# Nanobody substitutions against an archaeal DUF2118 protein

The target is a DUF2118 domain-containing protein from Archaea.

Target sequence: MEKLPKLYVETTQEECVKDGKTLAECVVIMGNVEVWLKENEELPDFIDPSRAKFLKREVYDRFYLYVDRTEQKMTADVILVLPDGRTRIYLKKGDELMILPVEGFTKTLIANVGNRVRTGDAFAAVTTRKGEVHYLKPPKTGTVVFIDEITNRPHYLYYILPEE

Starting nanobody, numbered sequentially rather than by an antibody scheme: EVQLVESGGGLVKPGGSLRLSCAASGRISSRSSLAWFRQAPGKEREFVSAINWRGSTYYADSVKGRFTISRDNAKNSLYLQMNSLRAEDTAVYYCAATGPGIISPPAEGYPYWGQGTLVTVSS

Here is the predicted structure of the unmutated complex.
Amino acid sequence: MEKLPKLYVETTQEECVKDGKTLAECVVIMGNVEVWLKENEELPDFIDPSRAKFLKREVYDRFYLYVDRTEQKMTADVILVLPDGRTRIYLKKGDELMILPVEGFTKTLIANVGNRVRTGDAFAAVTTRKGEVHYLKPPKTGTVVFIDEITNRPHYLYYILPEE
Amino acid sequence: EVQLVESGGGLVKPGGSLRLSCAASGRISSRSSLAWFRQAPGKEREFVSAINWRGSTYYADSVKGRFTISRDNAKNSLYLQMNSLRAEDTAVYYCAATGPGIISPPAEGYPYWGQGTLVTVSS
């Protein structure tokens, strides 16, 4: 069984907490404090909800809903927890992403979500109908945060968080 | 051009203390995490401690209670206070930094590394 990243997306207090208990799996951030809560857990007393930011668990495959593909920017704050269970990627509203298509007669995905891809490294390869191989490389070094599989063209989109 | 430069290594007797420093220069993101790793001769590089941009700290089990990580954002510096040193703490200690928004990656996920400072714990 393949593990997928966990996705948490900014939301309102009311989507996460009612009567001091969580309605869903949520992350609560207040200044330097970060609390990870399961559904039906009490919000700790030291958290002032009026000063906190709330992120609610979302289906990872819906990540694309929180990206403006035209401007190539995040439209919400999100947290990704990678399948290793330890690596976390924090994206802020307005953060720029590189959104890179994978188009071709055949398509081979080389980089996986969580992988760092340097300028000069291929993240995917494609072939033409005549069998020519083209290696696709990012314009900037970054970390793959999402790969969108599309039934139409392009067949894949890589979402990469640049390091600079 | 991001540069990380460690200092403070040296020779110390078991039970002693050392304080390592790491000066960061260049354009490190305000949302980068900073970490210490170490590598003993003949061993793989291992995680020691990290501090994220919110000030949360993380420690390997082998150093908890003995080592304290801190950062000074005004001086763009990272520190490691090492107390109750043991022979197994002997290693080259490396300062490392993540790209923006990333916490606790494996070593391969750190784009920026210093050149290291040697700590030797010996009688």

All structures and binding outcomes here come from computation, not from measurement.

## Round 1: R31→G and R54→H

Binder R31, in CDR1, forms a salt bridge with target D95, a hydrogen bond to the Y90 backbone and a packing contact with K92. Binder R54, in CDR2, pairs with target E34, lies against I29 and N32, and hydrogen-bonds to N32 through its backbone.

Predicted affinity falls sharply, and the starting design remains the parent. The variant cannot be placed reliably. Removing both arginines from their acidic partners may be costly, but the two effects cannot be separated.

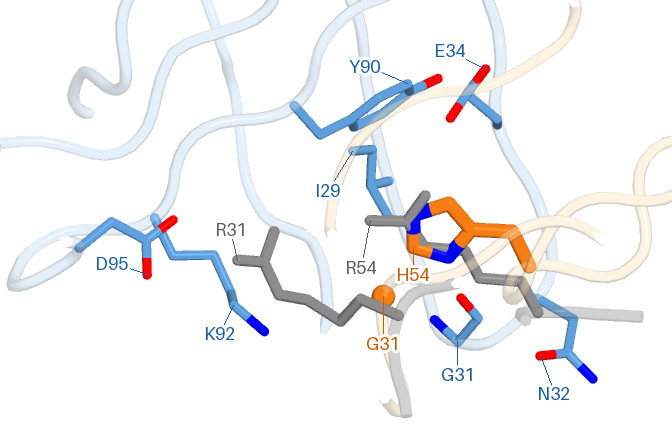
R31→G and R54→H, with old side chains gray, new ones orange, and target residues including E34, Y90 and D95 blue. Throughout, dashed lines are the polar contacts of just the one model drawn; the description keeps to bonds found in a majority of the models.

## Round 2: I102→R

Binder I102, in CDR3, rests against target strand residues I89 and T143.

With arginine there, predicted affinity falls, so the parent stays. No dependable bound structure emerges, but a long, charged side chain probably suits the nonpolar surface of target I89 poorly.

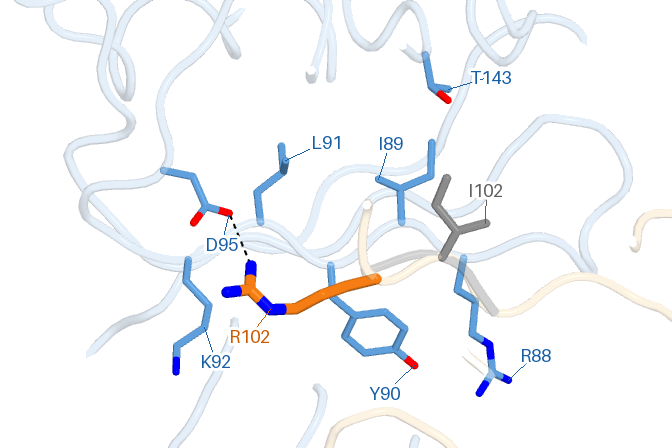
I102→R among target residues including I89, Y90 and T143.

## Round 3: S56→T and Y112→R

Binder S56, in CDR2, only grazes target N32, while binder Y112, in CDR3, brushes target E163 and E164.

Predicted affinity is essentially unchanged, and the pair is not kept. T56 hydrogen-bonds to the target N32 backbone, and R112 makes only faint contact with target E164. Both positions may be too peripheral to matter much.

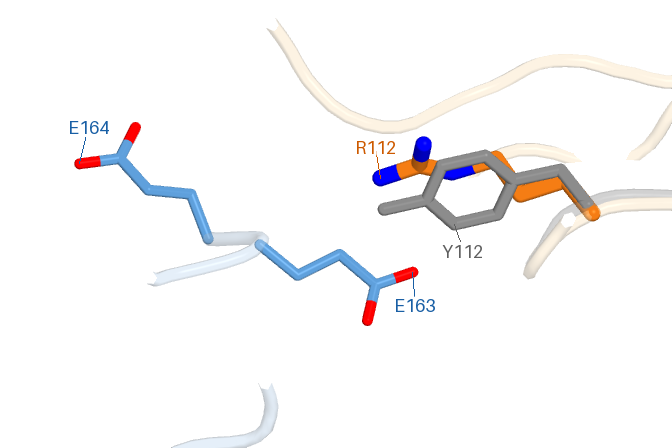
Y112→R beside target E163 and E164.

## Round 4: Y112→R

This substitution now comes alone, again replacing the binder tyrosine that skims target E163 and E164.

Predicted affinity holds about level, and the parent is retained. This time R112 forms a salt bridge with target E164, and binder S56 gains a hydrogen bond to the target N32 backbone. An ion pair at the end of the target chain may add little because water competes for both charges.

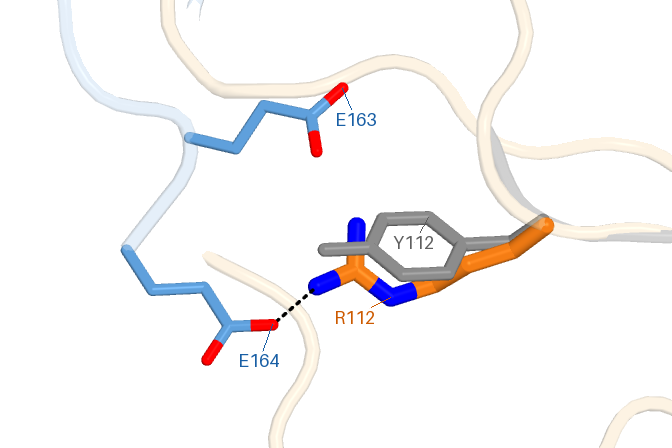
Y112→R with target E163 and E164.

## Round 5: R54→D and I102→F

Binder R54 pairs with target E34 and contacts I29 and N32. Binder I102 sits against target I89 and T143.

There is a large fall in predicted affinity, and both substitutions are dropped. The binding geometry is uncertain. Aspartate might repel target E34, and phenylalanine might be too bulky for its site, but neither is tested alone.

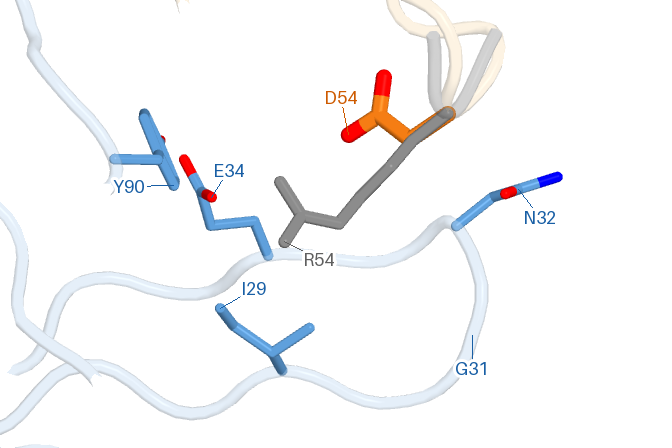
R54→D overlaid on the parent's pose, near target I29, N32 and E34.

## Round 6: P106→V

Binder P106, in CDR3, lies just within reach of target loop residues D84 and T87.

Predicted affinity rises, and this variant becomes the parent. V106 itself only brushes target R86 and T87. Elsewhere, binder S104 gains a hydrogen bond to target T87, binder S56 gains one to the target N32 backbone, and binder I103 shifts its packing from target Y90 to R88. Removing proline's backbone constraint may let CDR3 settle more favorably.

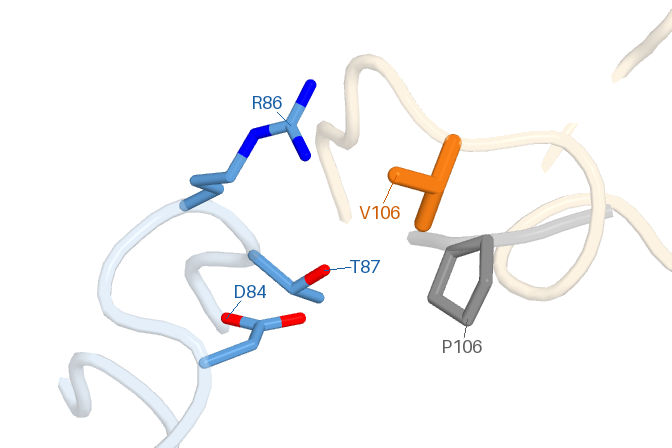
P106→V beside target D84, R86 and T87.

## Round 7: G101→V and P111→E

Both positions lie in CDR3. Binder G101 shares a backbone hydrogen bond with target Y90, and in this parent binder P111 leans on target R116.

Predicted affinity falls steeply, leaving the parent in place. The model finds no convincing complex. Valine could crowd the backbone pairing, or glutamate could be repelled by nearby target E163.

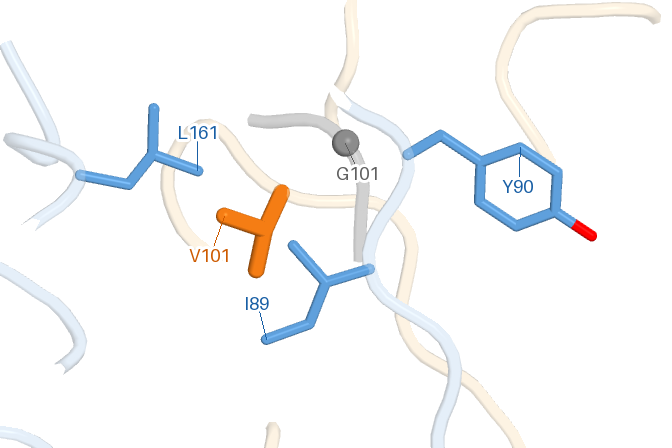
G101→V overlaid on the parent's pose, with target I89, Y90 and L161.

## Round 8: R31→S and W53→F

Binder R31 engages target D95 and the Y90 backbone, while binder W53, in CDR2, lies against target Y90.

The pair is discarded after a large fall in predicted affinity. The new contacts are uncertain, but serine cannot form the salt bridge and phenylalanine offers less packing surface. Together with round 1, this suggests that R31 matters, although neither round isolates it.

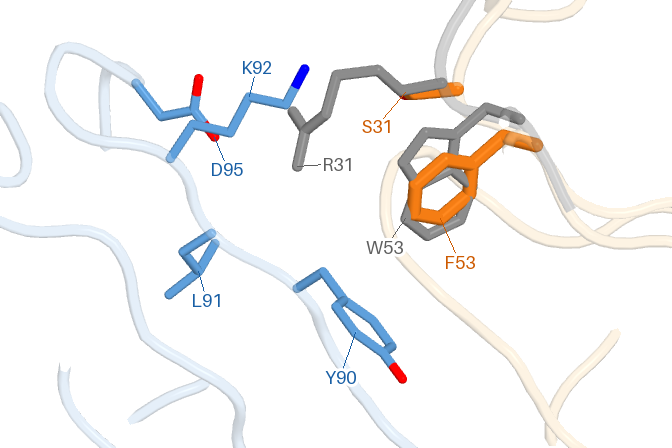
R31→S and W53→F near target Y90, K92 and D95.

## Round 9: P100→L

Binder P100, in CDR3, contacts target E163 and directly precedes the backbone-paired glycine.

Predicted affinity falls far below that of the parent, which stays. With no trustworthy placement to inspect, one possible reason is that proline's ring holds the loop in shape for pairing.

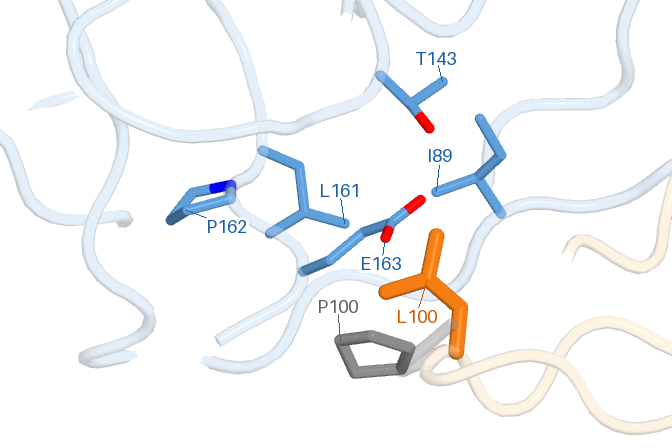
P100→L overlaid on the parent's pose, near target L161, P162 and E163.

## Round 10: G101→P

Binder G101, whose backbone bonds to that of target Y90, now changes alone.

Predicted affinity falls heavily, so glycine stays. The modelled backbone bond persists, P101 packs against target Y90 and L161, and binder P100 also reaches target L161. These added contacts do not explain the loss. The position may need glycine's small size or backbone freedom, which would also fit round 7.

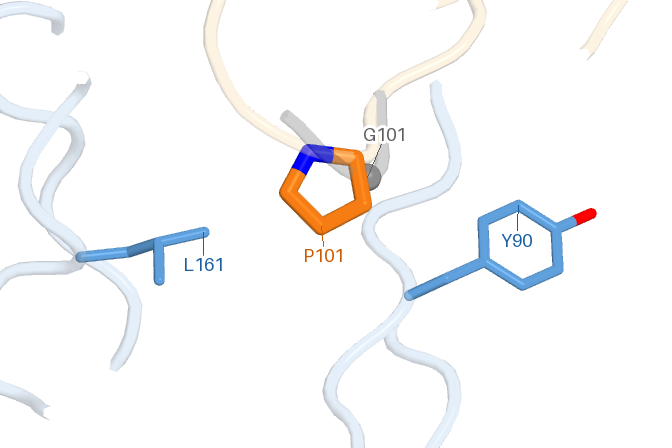
G101→P with target Y90 and L161.

## Round 11: G99→F

Binder G99, in CDR3, has no consistent contact with the target.

Phenylalanine brings a steep fall in predicted affinity and is not kept. The bound arrangement is unresolved. A large ring may disturb the loop's shape, so a residue without contacts is not necessarily free to change.

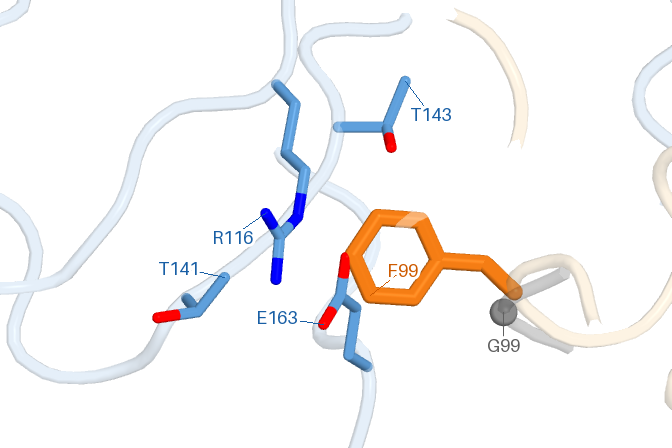
G99→F overlaid on the parent's pose, near target R116, T143 and E163.

## Round 12: R54→N

In this parent, binder R54 forms a salt bridge with target E34, hydrogen-bonds to the target G31 backbone and touches I29 and N32.

Predicted affinity hardly moves, and the parent keeps arginine. N54 retains only the packing against target N32, so the salt bridge appears dispensable. The losses in rounds 1 and 5 may therefore reflect the accompanying substitutions, or problems specific to histidine and aspartate.

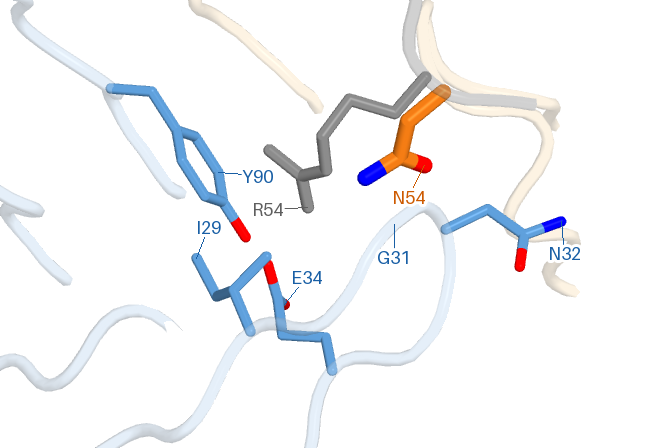
R54→N near target I29, G31, N32 and E34.

## Round 13: S104→P

Binder S104, in CDR3, nestles against target T87 and hydrogen-bonds to it.

Predicted affinity falls sharply, and serine is retained. No clear binding mode is found. Proline lacks both the hydroxyl and the backbone NH, so it may lose that bond while also bending the loop.

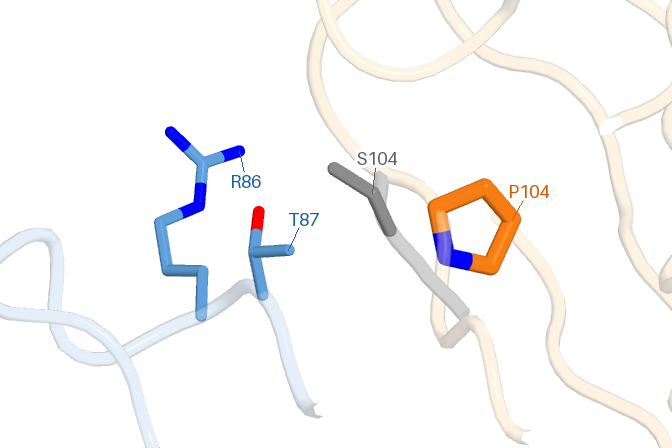
S104→P overlaid on the parent's pose, beside target R86 and T87.

## Round 14: P111→Y

Binder P111 rests against target R116.

With tyrosine, predicted affinity rises, giving a new parent that carries V106 and Y111. Y111 packs against target R116 and E163 and hydrogen-bonds to T143. Its broad ring and hydroxyl probably suit this polar patch. The gain comes even though binder R31 now sits close to the like-charged target K92.

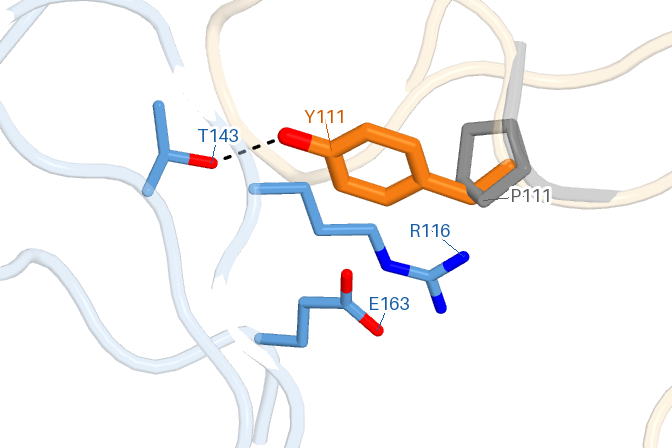
P111→Y with target R116, T143 and E163.

## Round 15: S56→T and I103→Y

Binder S56 hydrogen-bonds to the target N32 backbone. Binder I103, in CDR3, pairs backbone to backbone with target R88 and also packs against it.

Predicted affinity rises, and both substitutions are carried forward. Both hydrogen bonds persist, but Y103 lacks the packing on target R88, and binder I102 loses its packing on target I89. The contacts do not account for the gain. Round 3, where S56→T was part of a neutral pair, hints at the tyrosine, but no variant isolates it.

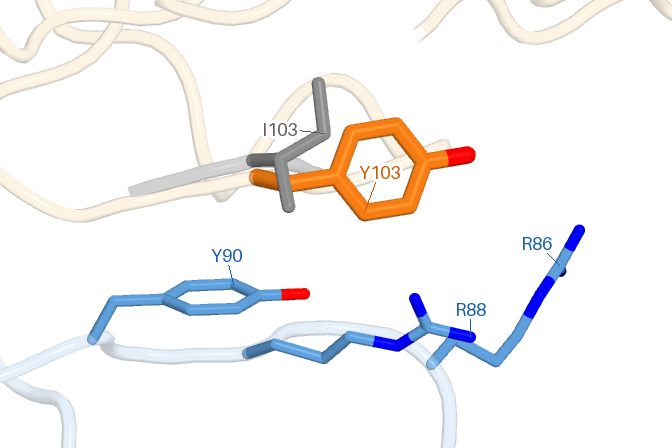
I103→Y near target R86, R88 and Y90.

## The final design

The best design combines S56→T, I103→Y, P106→V and P111→Y. Its interface is confidently modelled, and its predicted affinity is far above that of the start.

Final sequence: EVQLVESGGGLVKPGGSLRLSCAASGRISSRSSLAWFRQAPGKEREFVSAINWRGTTYYADSVKGRFTISRDNAKNSLYLQMNSLRAEDTAVYYCAATGPGIYSPVAEGYYYWGQGTLVTVSS

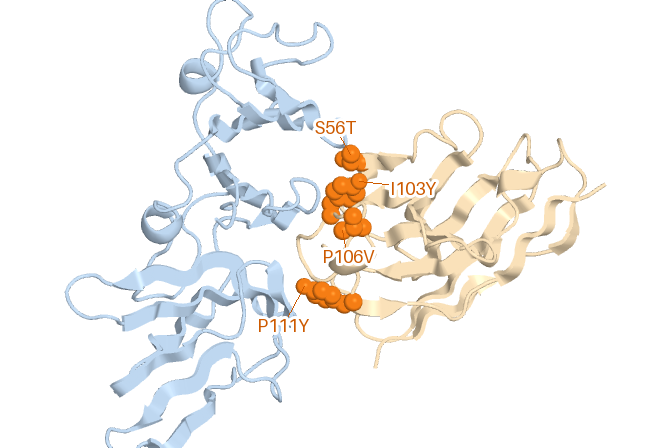
The final complex, with the target pale blue, the binder pale orange and side chains that differ from the start as orange spheres.

## What this target wants from a binder

The predictions favor a CDR3 whose backbone pairs with a target strand, joining binder positions 101 and 103 to target Y90 and R88. Around this pairing, they favor glycine at binder 99 and 101, proline at 100, isoleucine over arginine at 102, and a small hydrogen-bonding serine at 104 facing target T87. Valine is preferred to proline at binder 106, and tyrosine at 111 suits target R116, T143 and E163. Binder T56 and Y103 are favored as a pair.

Outside CDR3, the predictions support keeping binder R31 opposite target D95 and the large aromatic W53 against target Y90, though that evidence comes from double substitutions. Binder 54 tolerates asparagine, and 112 tolerates arginine.

The predictions argue against bulk at binder 99, leucine at 100, positive charge at 102, and proline at 101 or 104.